Side-chain swaps in a minibinder against a Knr4/Smi1-like domain-containing protein

The target was a Knr4/Smi1-like domain-containing protein.

Target sequence: MQIVKQLVERHQANTRPADQASIQALEQKLPFPLSSEYQSFLSDFGVIVFGAYETYGLGVPEDHYLNVLNAYADLSRDSSYPANAVPLLEVGDGQYYLYDNKAQRIVLWAMPNGGIVRVLDEGLEAFLSQKIFGE

Starting binder sequence: DKKRRKQMQKLKRKAKKYRKELKRQAKKNPEFEKPLSKLAKKLTELIDEMNSVVFGPSLSKKLLKKFKRDYKELKPEAEELLKIVKEAQ

The predicted pose of the binder on its target:
Amino acid sequence: MQIVKQLVERHQANTRPADQASIQALEQKLPFPLSSEYQSFLSDFGVIVFGAYETYGLGVPEDHYLNVLNAYADLSRDSSYPANAVPLLEVGDGQYYLYDNKAQRIVLWAMPNGGIVRVLDEGLEAFLSQKIFGE
Amino acid sequence: DKKRRKQMQKLKRKAKKYRKELKRQAKKNPEFEKPLSKLAKKLTELIDEMNSVVFGPSLSKKLLKKFKRDYKELKPEAEELLKIVKEAQ
């Protein structure tokens, strides 16, 4: 996450790094393991807020709207919600970027019952750099 | 609170769209750079104010209404200035 760390510092983005206990609690409550890449995102940033963008994640209170478990619980009720995925960023109009922990890829997903609209080629760090910071 | 937070997120996206266009036109049109950049700065300040409350407790209806009002004041100024710039080209 070194490129994203530099961008967060340069742009003074708001973050709330999550502690290891909260990451472990999240993993225990999800029906799939978290990738080491996603765990690094949570420990380094928790959430990222910059400009018009705000990610889901940890480091916020359990009842906070950016808490990833809350968002997962809401969105995964849709039968088209893909396996192994956590919400990453809301686009609007029922569309969300999700992170697939098994494939280690970003997907664009649409509710209701829309399914995966697109699978992105870049990984998590490249996606965050390009989407949030324009790089 | 979740609904109000989503409304604020949508408002941020709308404000960013105008800010981006104002900055783009400021680069292309030196004679209008000052008014375009001044208005883009006001939109940046509005976005920053909204971001300052993302991690706070619940978002009050009063505060969301203030952000919506501030945007509604800036939007027609941006549209008018952009129209003037385009007509002068």
């Amino acid at each position: 996450m070194q490129i994203v760390k530099q961008l967060v510092e340069r742009h003074q983005a708001n973050t709330r790094p999550a502690d290891q206990a909260s990451i472990q609690a999240l993993e225990q409550k999800l029906p799939f393991p978290l990738s080491s890449e996603y765990q690094s995102f949570l420990s380094d940033f928790g959430v990222i807020v910059f400009g018009a963008y705000e990610t889901y994640g940890l480091g916020v209170p359990e009842d906070h709207y950016l808490n990833v478990l809350n968002a997962y619980a809401d969105l995964s009720r849709d039968s088209s919600y893909p396996a192994n995925a956590v919400p990453l960023l809301e686009v609007g109009d029922g569309q969300y970027y999700l992170y697939d922990n098994k494939a280690q890829r970003i997907v664009l997903w649409a509710m209701p019952n829309g399914g995966i609209v697109r699978v992105l080629d870049e990984g998590l760090e490249a996606f965050l750099s390009q989407k949030i910071f324009g790089e | 609170d979740k609904k109000r937070r989503k409304q604020m997120q949508k408002l941020k996206r709308k404000a960013k769209k105008y800010r981006k266009e104002l900055k783009r036109q400021a680069k292309k049109n030196p004679e209008f750079e000052k008014p375009l950049s001044k208005l883009a700065k006001k939109l940046t300040e509005l976005i920053d104010e909204m971001n300052s409350v993302v991690f706070g407790p619940s978002l009050s209806k009063k505060l969301l209404k203030k952000f919506k009002r501030d945007y509604k004041e800036l939007k027609p100024e941006a549209e008018e200035l952009l129209k003037i710039v385009k007509e002068a080209q």

Every structure and change in binding described here is a computational prediction, and none was measured.

The first candidate combined V54Y, F55M and G56S, and was predicted to bind far more weakly than the starting design. Binder Val54 had rested on target Val49, with a backbone hydrogen bond to target His64, while binder Phe55 had covered target Asn14, Arg16, Val47, Val49 and Val60. The altered binder could not be placed reliably. Disturbing this largely nonpolar patch was a plausible cause, though no single swap could be blamed. The starting design remained the incumbent, the best so far.

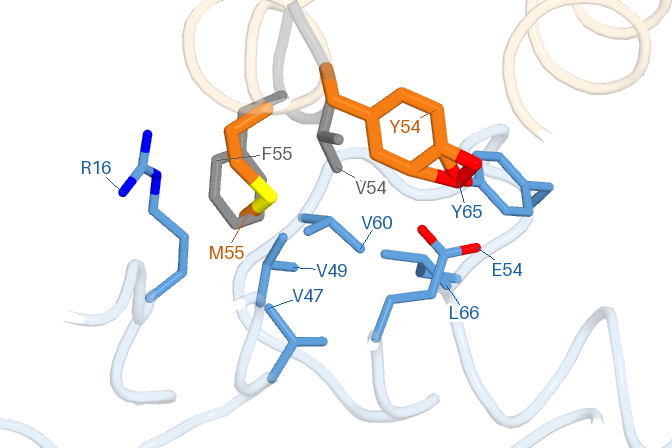
F55M and V54Y near target Arg16, Val47, Val49 and Val60, with old side chains gray, new ones orange and target residues blue. These views use one predicted model apiece and draw its polar contacts as dashes; the text counts only contacts that most of the models share.

With K12E alone, the modelled interface deteriorated sharply. Binder Lys12 had lain against target Ala52 and formed a salt bridge with target Glu54. No dependable bound structure emerged with glutamate, which presumably turned that attraction into repulsion.

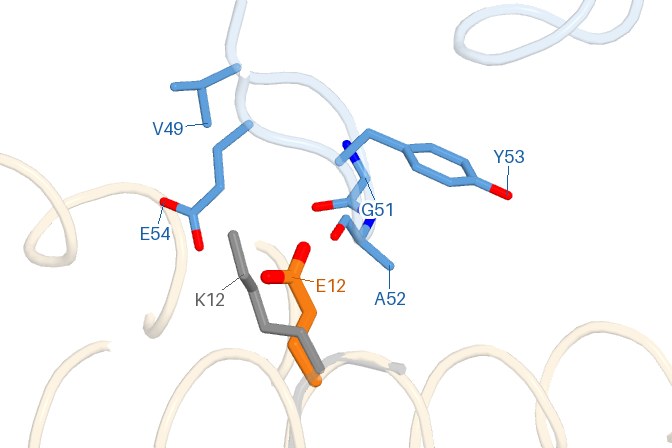
K12E, overlaid on the earlier design's pose, beside target Ala52 and Glu54.

Q9R was predicted to strengthen binding and gave a new incumbent. Binder Gln9 had touched and hydrogen-bonded to target Glu54. Arginine packed against target Glu54 and Glu90, formed salt bridges with them, and hydrogen-bonded to target Tyr56. Its long reach and broad, positively charged tip apparently suited this acidic surface better than a neutral amide.

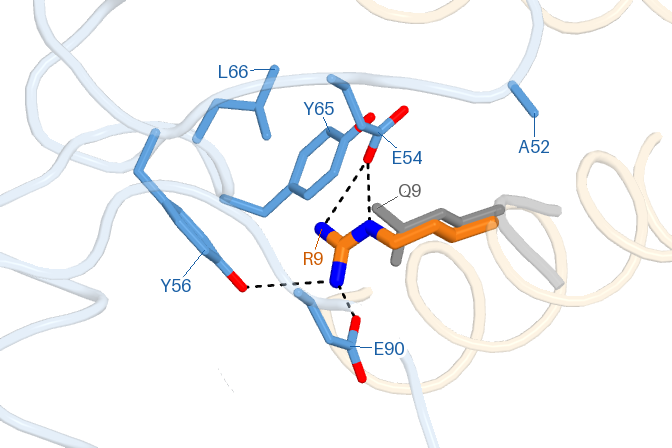
Q9R among target Glu54, Tyr56 and Glu90.

For R13D, N51A and G56S together, predicted affinity was much lower. Binder Arg13 had leaned on target Val91, whereas aspartate only grazed target Ala52. Binder Ala51 touched target Gly51 but lacked the asparagine's hydrogen bond to that residue's backbone and its packing against target Val49. Binder position 56 made little contact either way. Lost hydrogen bonding and an added acid near an acidic surface could each have contributed.

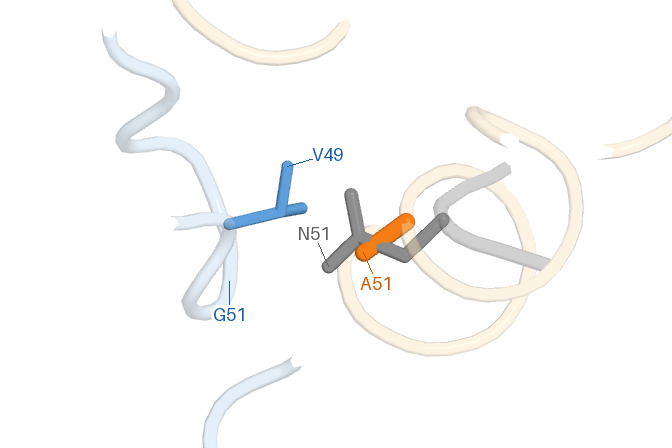
N51A beside target Val49 and Gly51.

The single swap R5I was predicted to weaken binding greatly and was set aside. Both side chains packed against target Tyr65, and binder Arg9 even gained contact with that ring, so the contacts did not explain the loss.

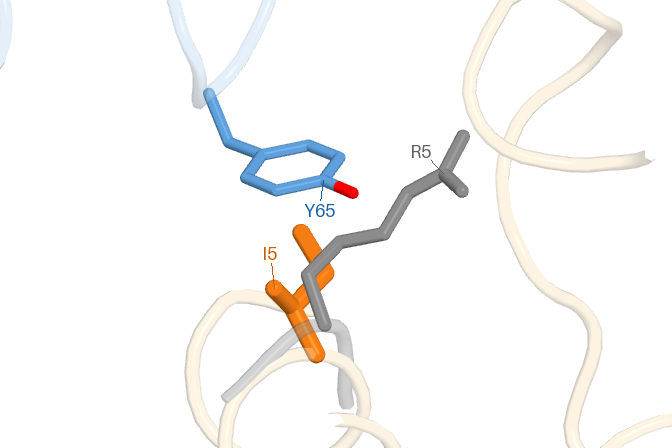
R5I next to target Tyr65.

The next candidate joined R5I to M8R and K65E, and was predicted to bind more tightly, becoming the incumbent. Binder Ile5 stayed on target Tyr65, and binder Arg8 hydrogen-bonded to that tyrosine, where methionine had made no lasting contact. Binder position 65 remained off the interface, while binder Arg13 gained a salt bridge to target Glu90 in this model. Since R5I alone had fared badly, the rescue lay with its companions. Arg8 seemed the likelier source, but its effect was not separated from that of K65E.

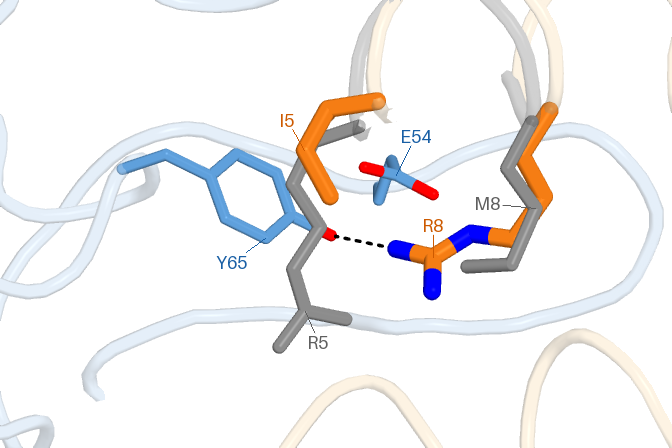
R5I and M8R with target Glu54 and Tyr65.

With L11I, Y71F and K75E, the modelled interface improved, and all three swaps were carried forward. None of these binder positions made steady contact with the target before or after. Elsewhere, binder Arg8 gained a salt bridge to target Glu54, and binder Arg9 came off target Tyr65. A small adjustment of the binder's helices might have been responsible, but no individual swap could be credited.

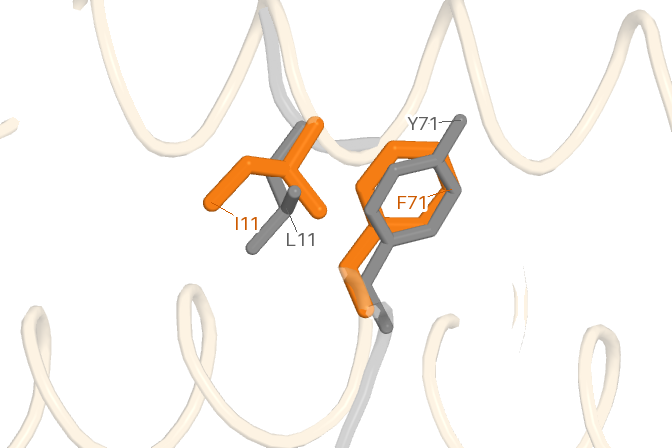
L11I and Y71F in the binder, with no target residue near enough to draw.

R9E made predicted affinity much lower. Binder Arg9's salt bridges to target Glu54 and Glu90 disappeared, along with its hydrogen bond to target Tyr56, and the new carboxylate sat close to the like charge of target Glu54. Charge offered a consistent reading of this position, where arginine had outperformed both a neutral and an acidic side chain.

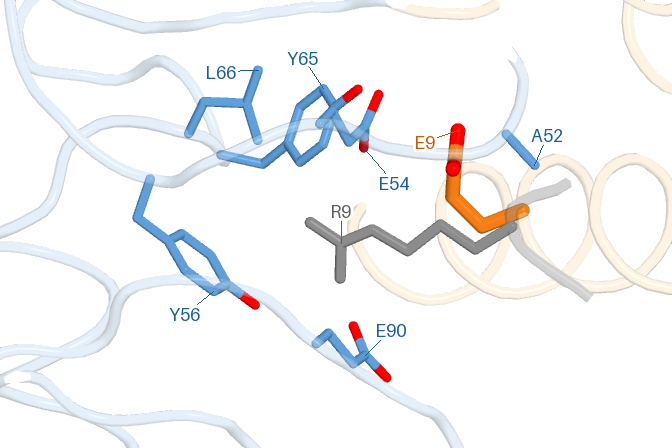
R9E among target Glu54, Tyr56 and Glu90.

A candidate carrying R13K, K16I and V54M was predicted to bind far more weakly. Binder Lys13 traded packing on target Val91 for a salt bridge to target Glu90, and binder Met54 kept valine's contacts while also reaching target Glu54. Binder Ile16 retained target Ala52 but lost target Tyr53. Farther off, binder Lys2 lost its salt bridge to target Asp74, and binder Arg8 its bonds to target Glu54 and Tyr65. These scattered losses may have outweighed the local gains.

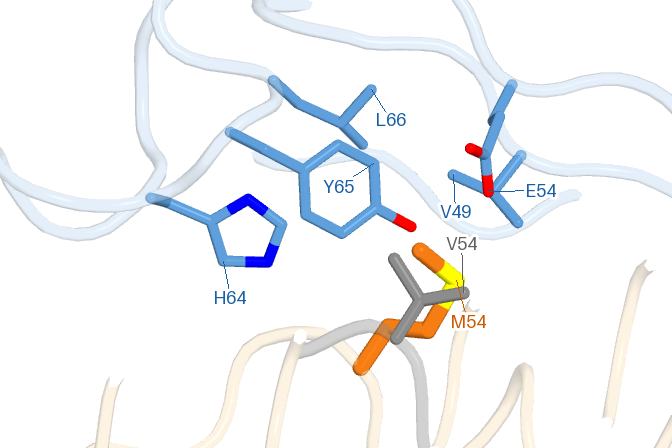
V54M near target Val49, Glu54 and His64.

K12V, N51I and F55Q came next, and the modelled interface deteriorated severely. The model found no trustworthy placement, leaving only the old contacts to reason from. The swaps removed the charge that paired with target Glu54, the amide that bonded to target Gly51, and the ring that covered the target's valine patch. Any of these might have been costly.

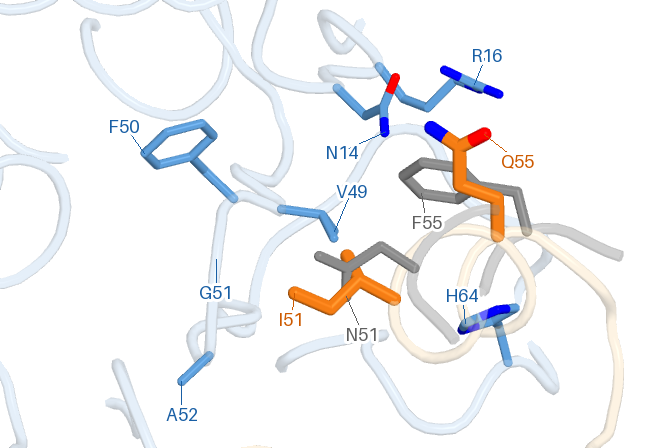
F55Q and N51I, overlaid on the earlier design's pose, near target Asn14, Arg16, Val49 and Gly51.

On its own, F55I was predicted to weaken binding substantially. Isoleucine still touched target Asn14, Arg16, Val47 and Val49, but no longer reached target Val60. Binder Arg9 also lost its hydrogen bond to target Tyr56, amid other rearrangements. Being hydrophobic was apparently not enough here, and the length and flat face of phenylalanine probably mattered.

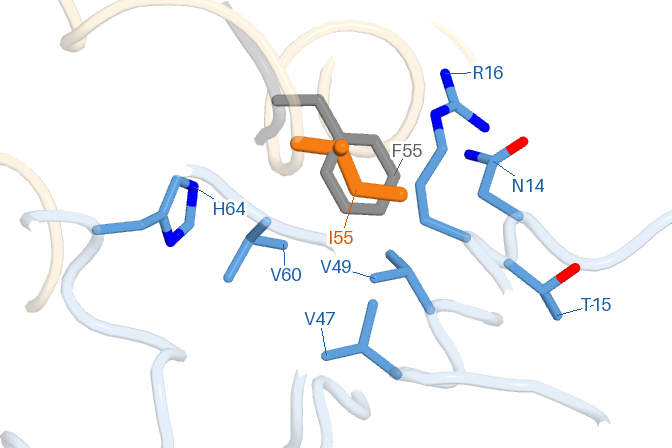
F55I against target Asn14, Arg16, Val47, Val49 and Val60.

When K12E, R13L and F55M were combined, predicted affinity was far lower. The bound arrangement was too uncertain to show new contacts. K12E had already been damaging alone, presumably by opposing target Glu54, so this candidate said little about the other two swaps.

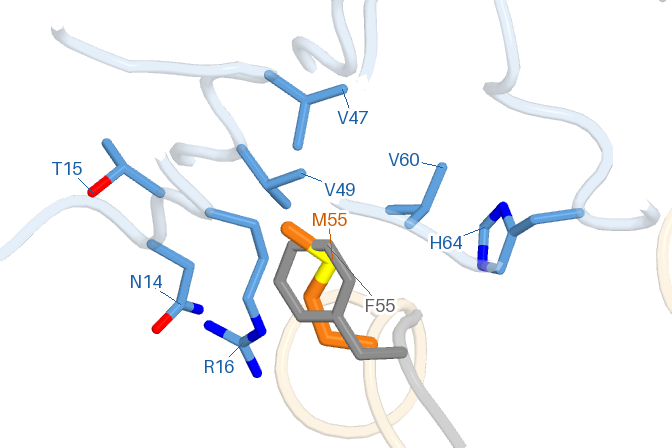
F55M near target Arg16, Val47, Val49 and Val60.

K16G left predicted affinity about the same, and the incumbent was kept. Binder Lys16 had packed against target Ala52 and Tyr53 and hydrogen-bonded to the latter, whereas glycine only brushed Ala52. The salt bridges from binder Lys2 and Arg8 also vanished, while binder Arg13 gained packing against target Glu90 and Gly92, and binder Arg9 against target Tyr65. Either the new packing compensated or the lost contacts were worth little. That cautioned against blaming similar losses for the result of R13K, K16I and V54M.

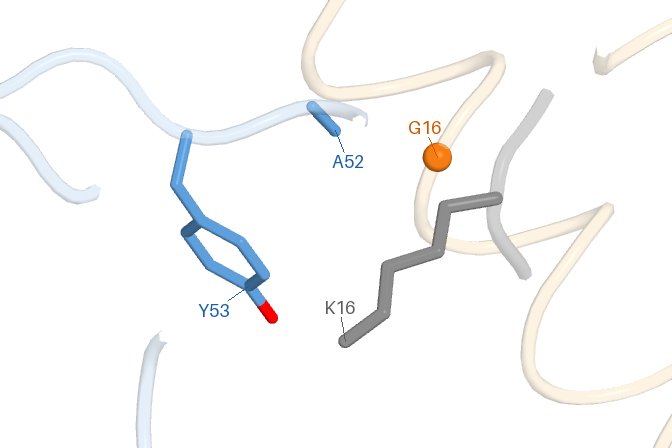
K16G beside target Ala52 and Tyr53.

The K12T candidate was predicted to bind much more weakly. It had no reliable position on the target. Threonine is short and neutral, so it could not replace the salt bridge to target Glu54, but neither would it repel that residue. This suggested that losing binder Lys12 was itself costly, even without charge reversal.

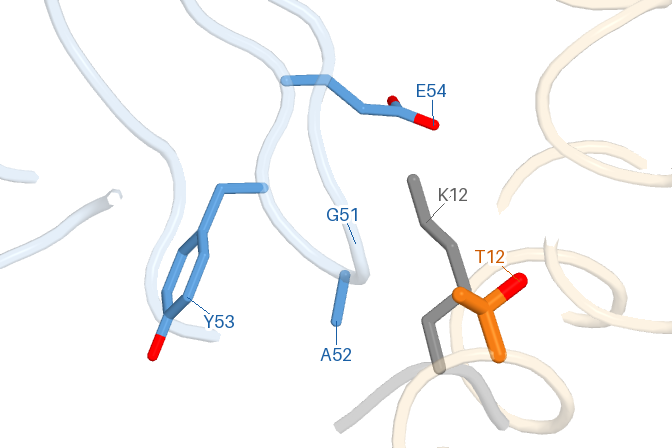
K12T near target Ala52 and Glu54.

Under R9Q, K20A and V54W, the modelled interface deteriorated greatly, and no convincing complex was obtained. R9Q undid an earlier gain, while binder Lys20 had only skimmed target Glu135. Tryptophan may have been too bulky for valine's place against target Val49, but that effect was not isolated.

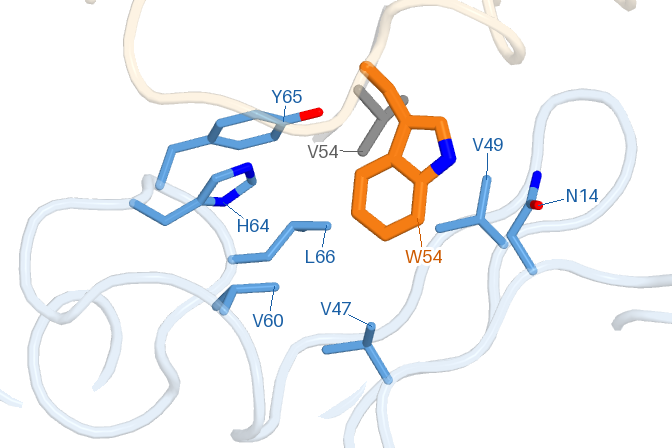
V54W among target Val49, His64 and Tyr65.

N51T alone was predicted to weaken binding severely. Binder Asn51 had lain on target Val49 and hydrogen-bonded to the backbone of target Gly51, and with threonine the model could not settle on a binding mode. Threonine can also form hydrogen bonds, but it is shorter and branched, and probably could not meet a backbone partner with so little freedom to move.

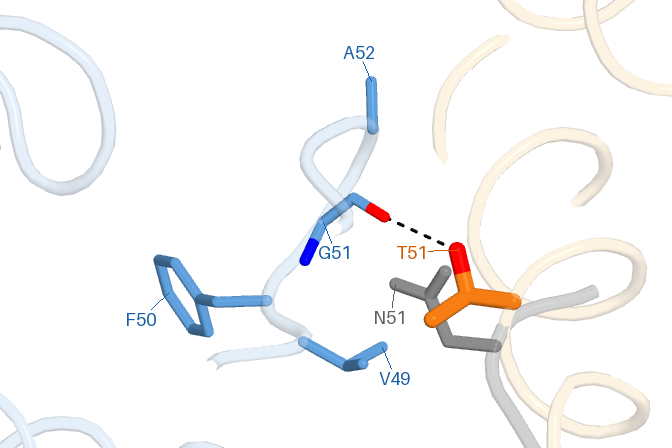
N51T beside target Val49 and Gly51.

Restoring the original residue with I5R made predicted affinity lower. Either side chain rested on target Tyr65, but binder Arg9 now lost its hold on target Glu54 and Tyr56. Arginine had been preferable at binder position 5 when position 8 was methionine. With Arg8 present, another arginine may have crowded the positive cluster, which would explain why the preference reversed.

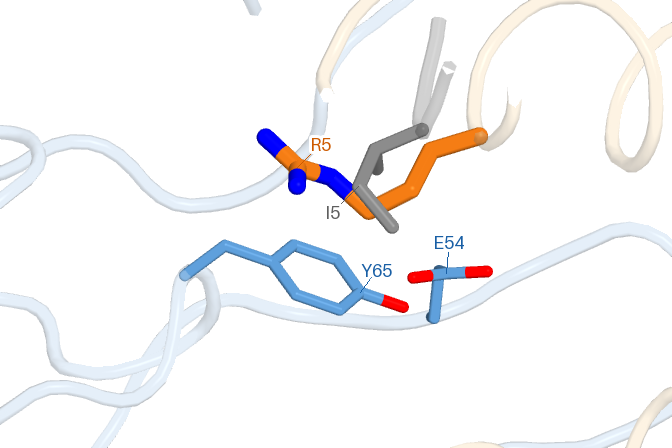
I5R with target Glu54 and Tyr65.

The candidate with I5W, S52A and L74I was predicted to bind far more weakly. Tryptophan still lay against target Tyr65, and binder positions 52 and 74 had no persistent target contact in either form. The contacts left this result unexplained.

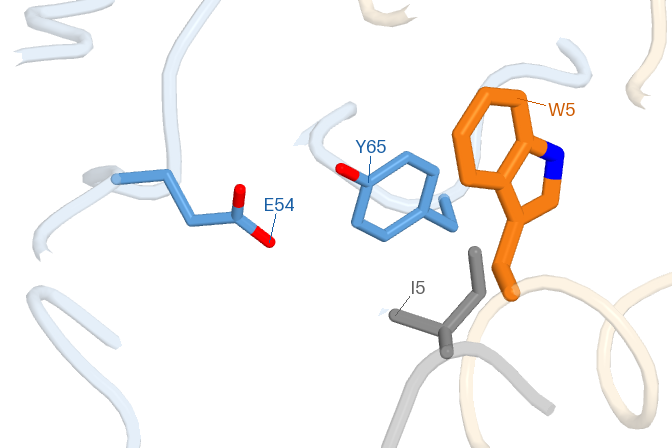
I5W with target Glu54 and Tyr65.

With Q7E, R8M and E31Q, the modelled interface deteriorated sharply. Binder Arg8 had formed a salt bridge with target Glu54 and a hydrogen bond with target Tyr65, whereas methionine scarcely reached the tyrosine. Binder positions 7 and 31 stayed out of steady contact. R8M was the natural suspect, since Ile5 with Met8 had fared badly before, although the other swaps could not be cleared.

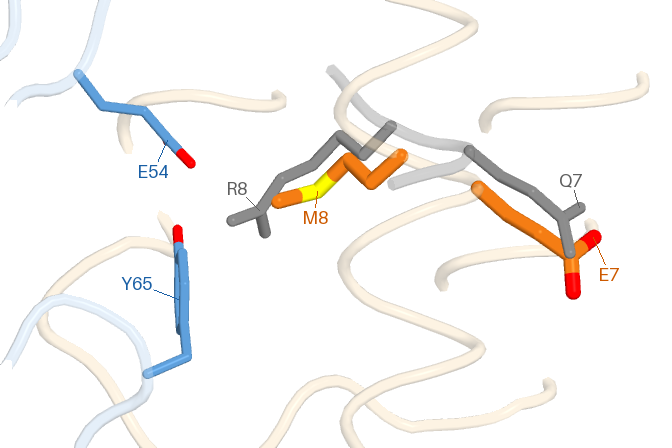
R8M and Q7E near target Glu54 and Tyr65.

The best design overall was the seventh candidate, which carried R5I, M8R, Q9R, L11I, K65E, Y71F and K75E. It was predicted to bind far more tightly than the starting design, and its interface was modelled with confidence.

Final binder sequence: DKKRIKQRRKIKRKAKKYRKELKRQAKKNPEFEKPLSKLAKKLTELIDEMNSVVFGPSLSKKLLEKFKRDFKELEPEAEELLKIVKEAQ

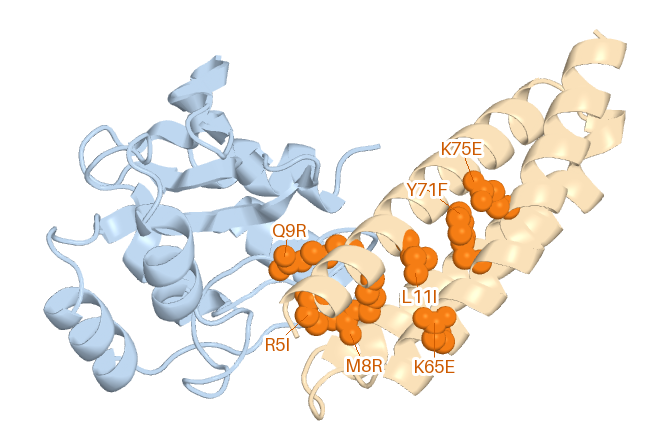
The whole final complex, with the target pale blue, the binder pale orange and side chains that differ from the start as orange spheres.

The predictions favored a binder whose first helix presented long, positive side chains to the target's acidic surface: Arg9 to target Glu54 and Glu90, and Lys12 and probably Arg8 to target Glu54. Binder Ile5 suited target Tyr65, but only in designs that also had Arg8. Binder Lys16 was dispensable despite its contacts. Farther along the binder, the predictions favored Asn51 for bonding to the backbone of target Gly51, and the aromatic Phe55 for spanning target Val47, Val49 and Val60. Compact Val54 also seemed worth keeping in the binder, though larger residues were tried only alongside other swaps. The choices to avoid, by these predictions, were acids at binder positions 9 and 12, shorter replacements for Lys12 or Asn51, a smaller aliphatic side chain at position 55, and an extra arginine at position 5 once Arg8 and Arg9 were in place.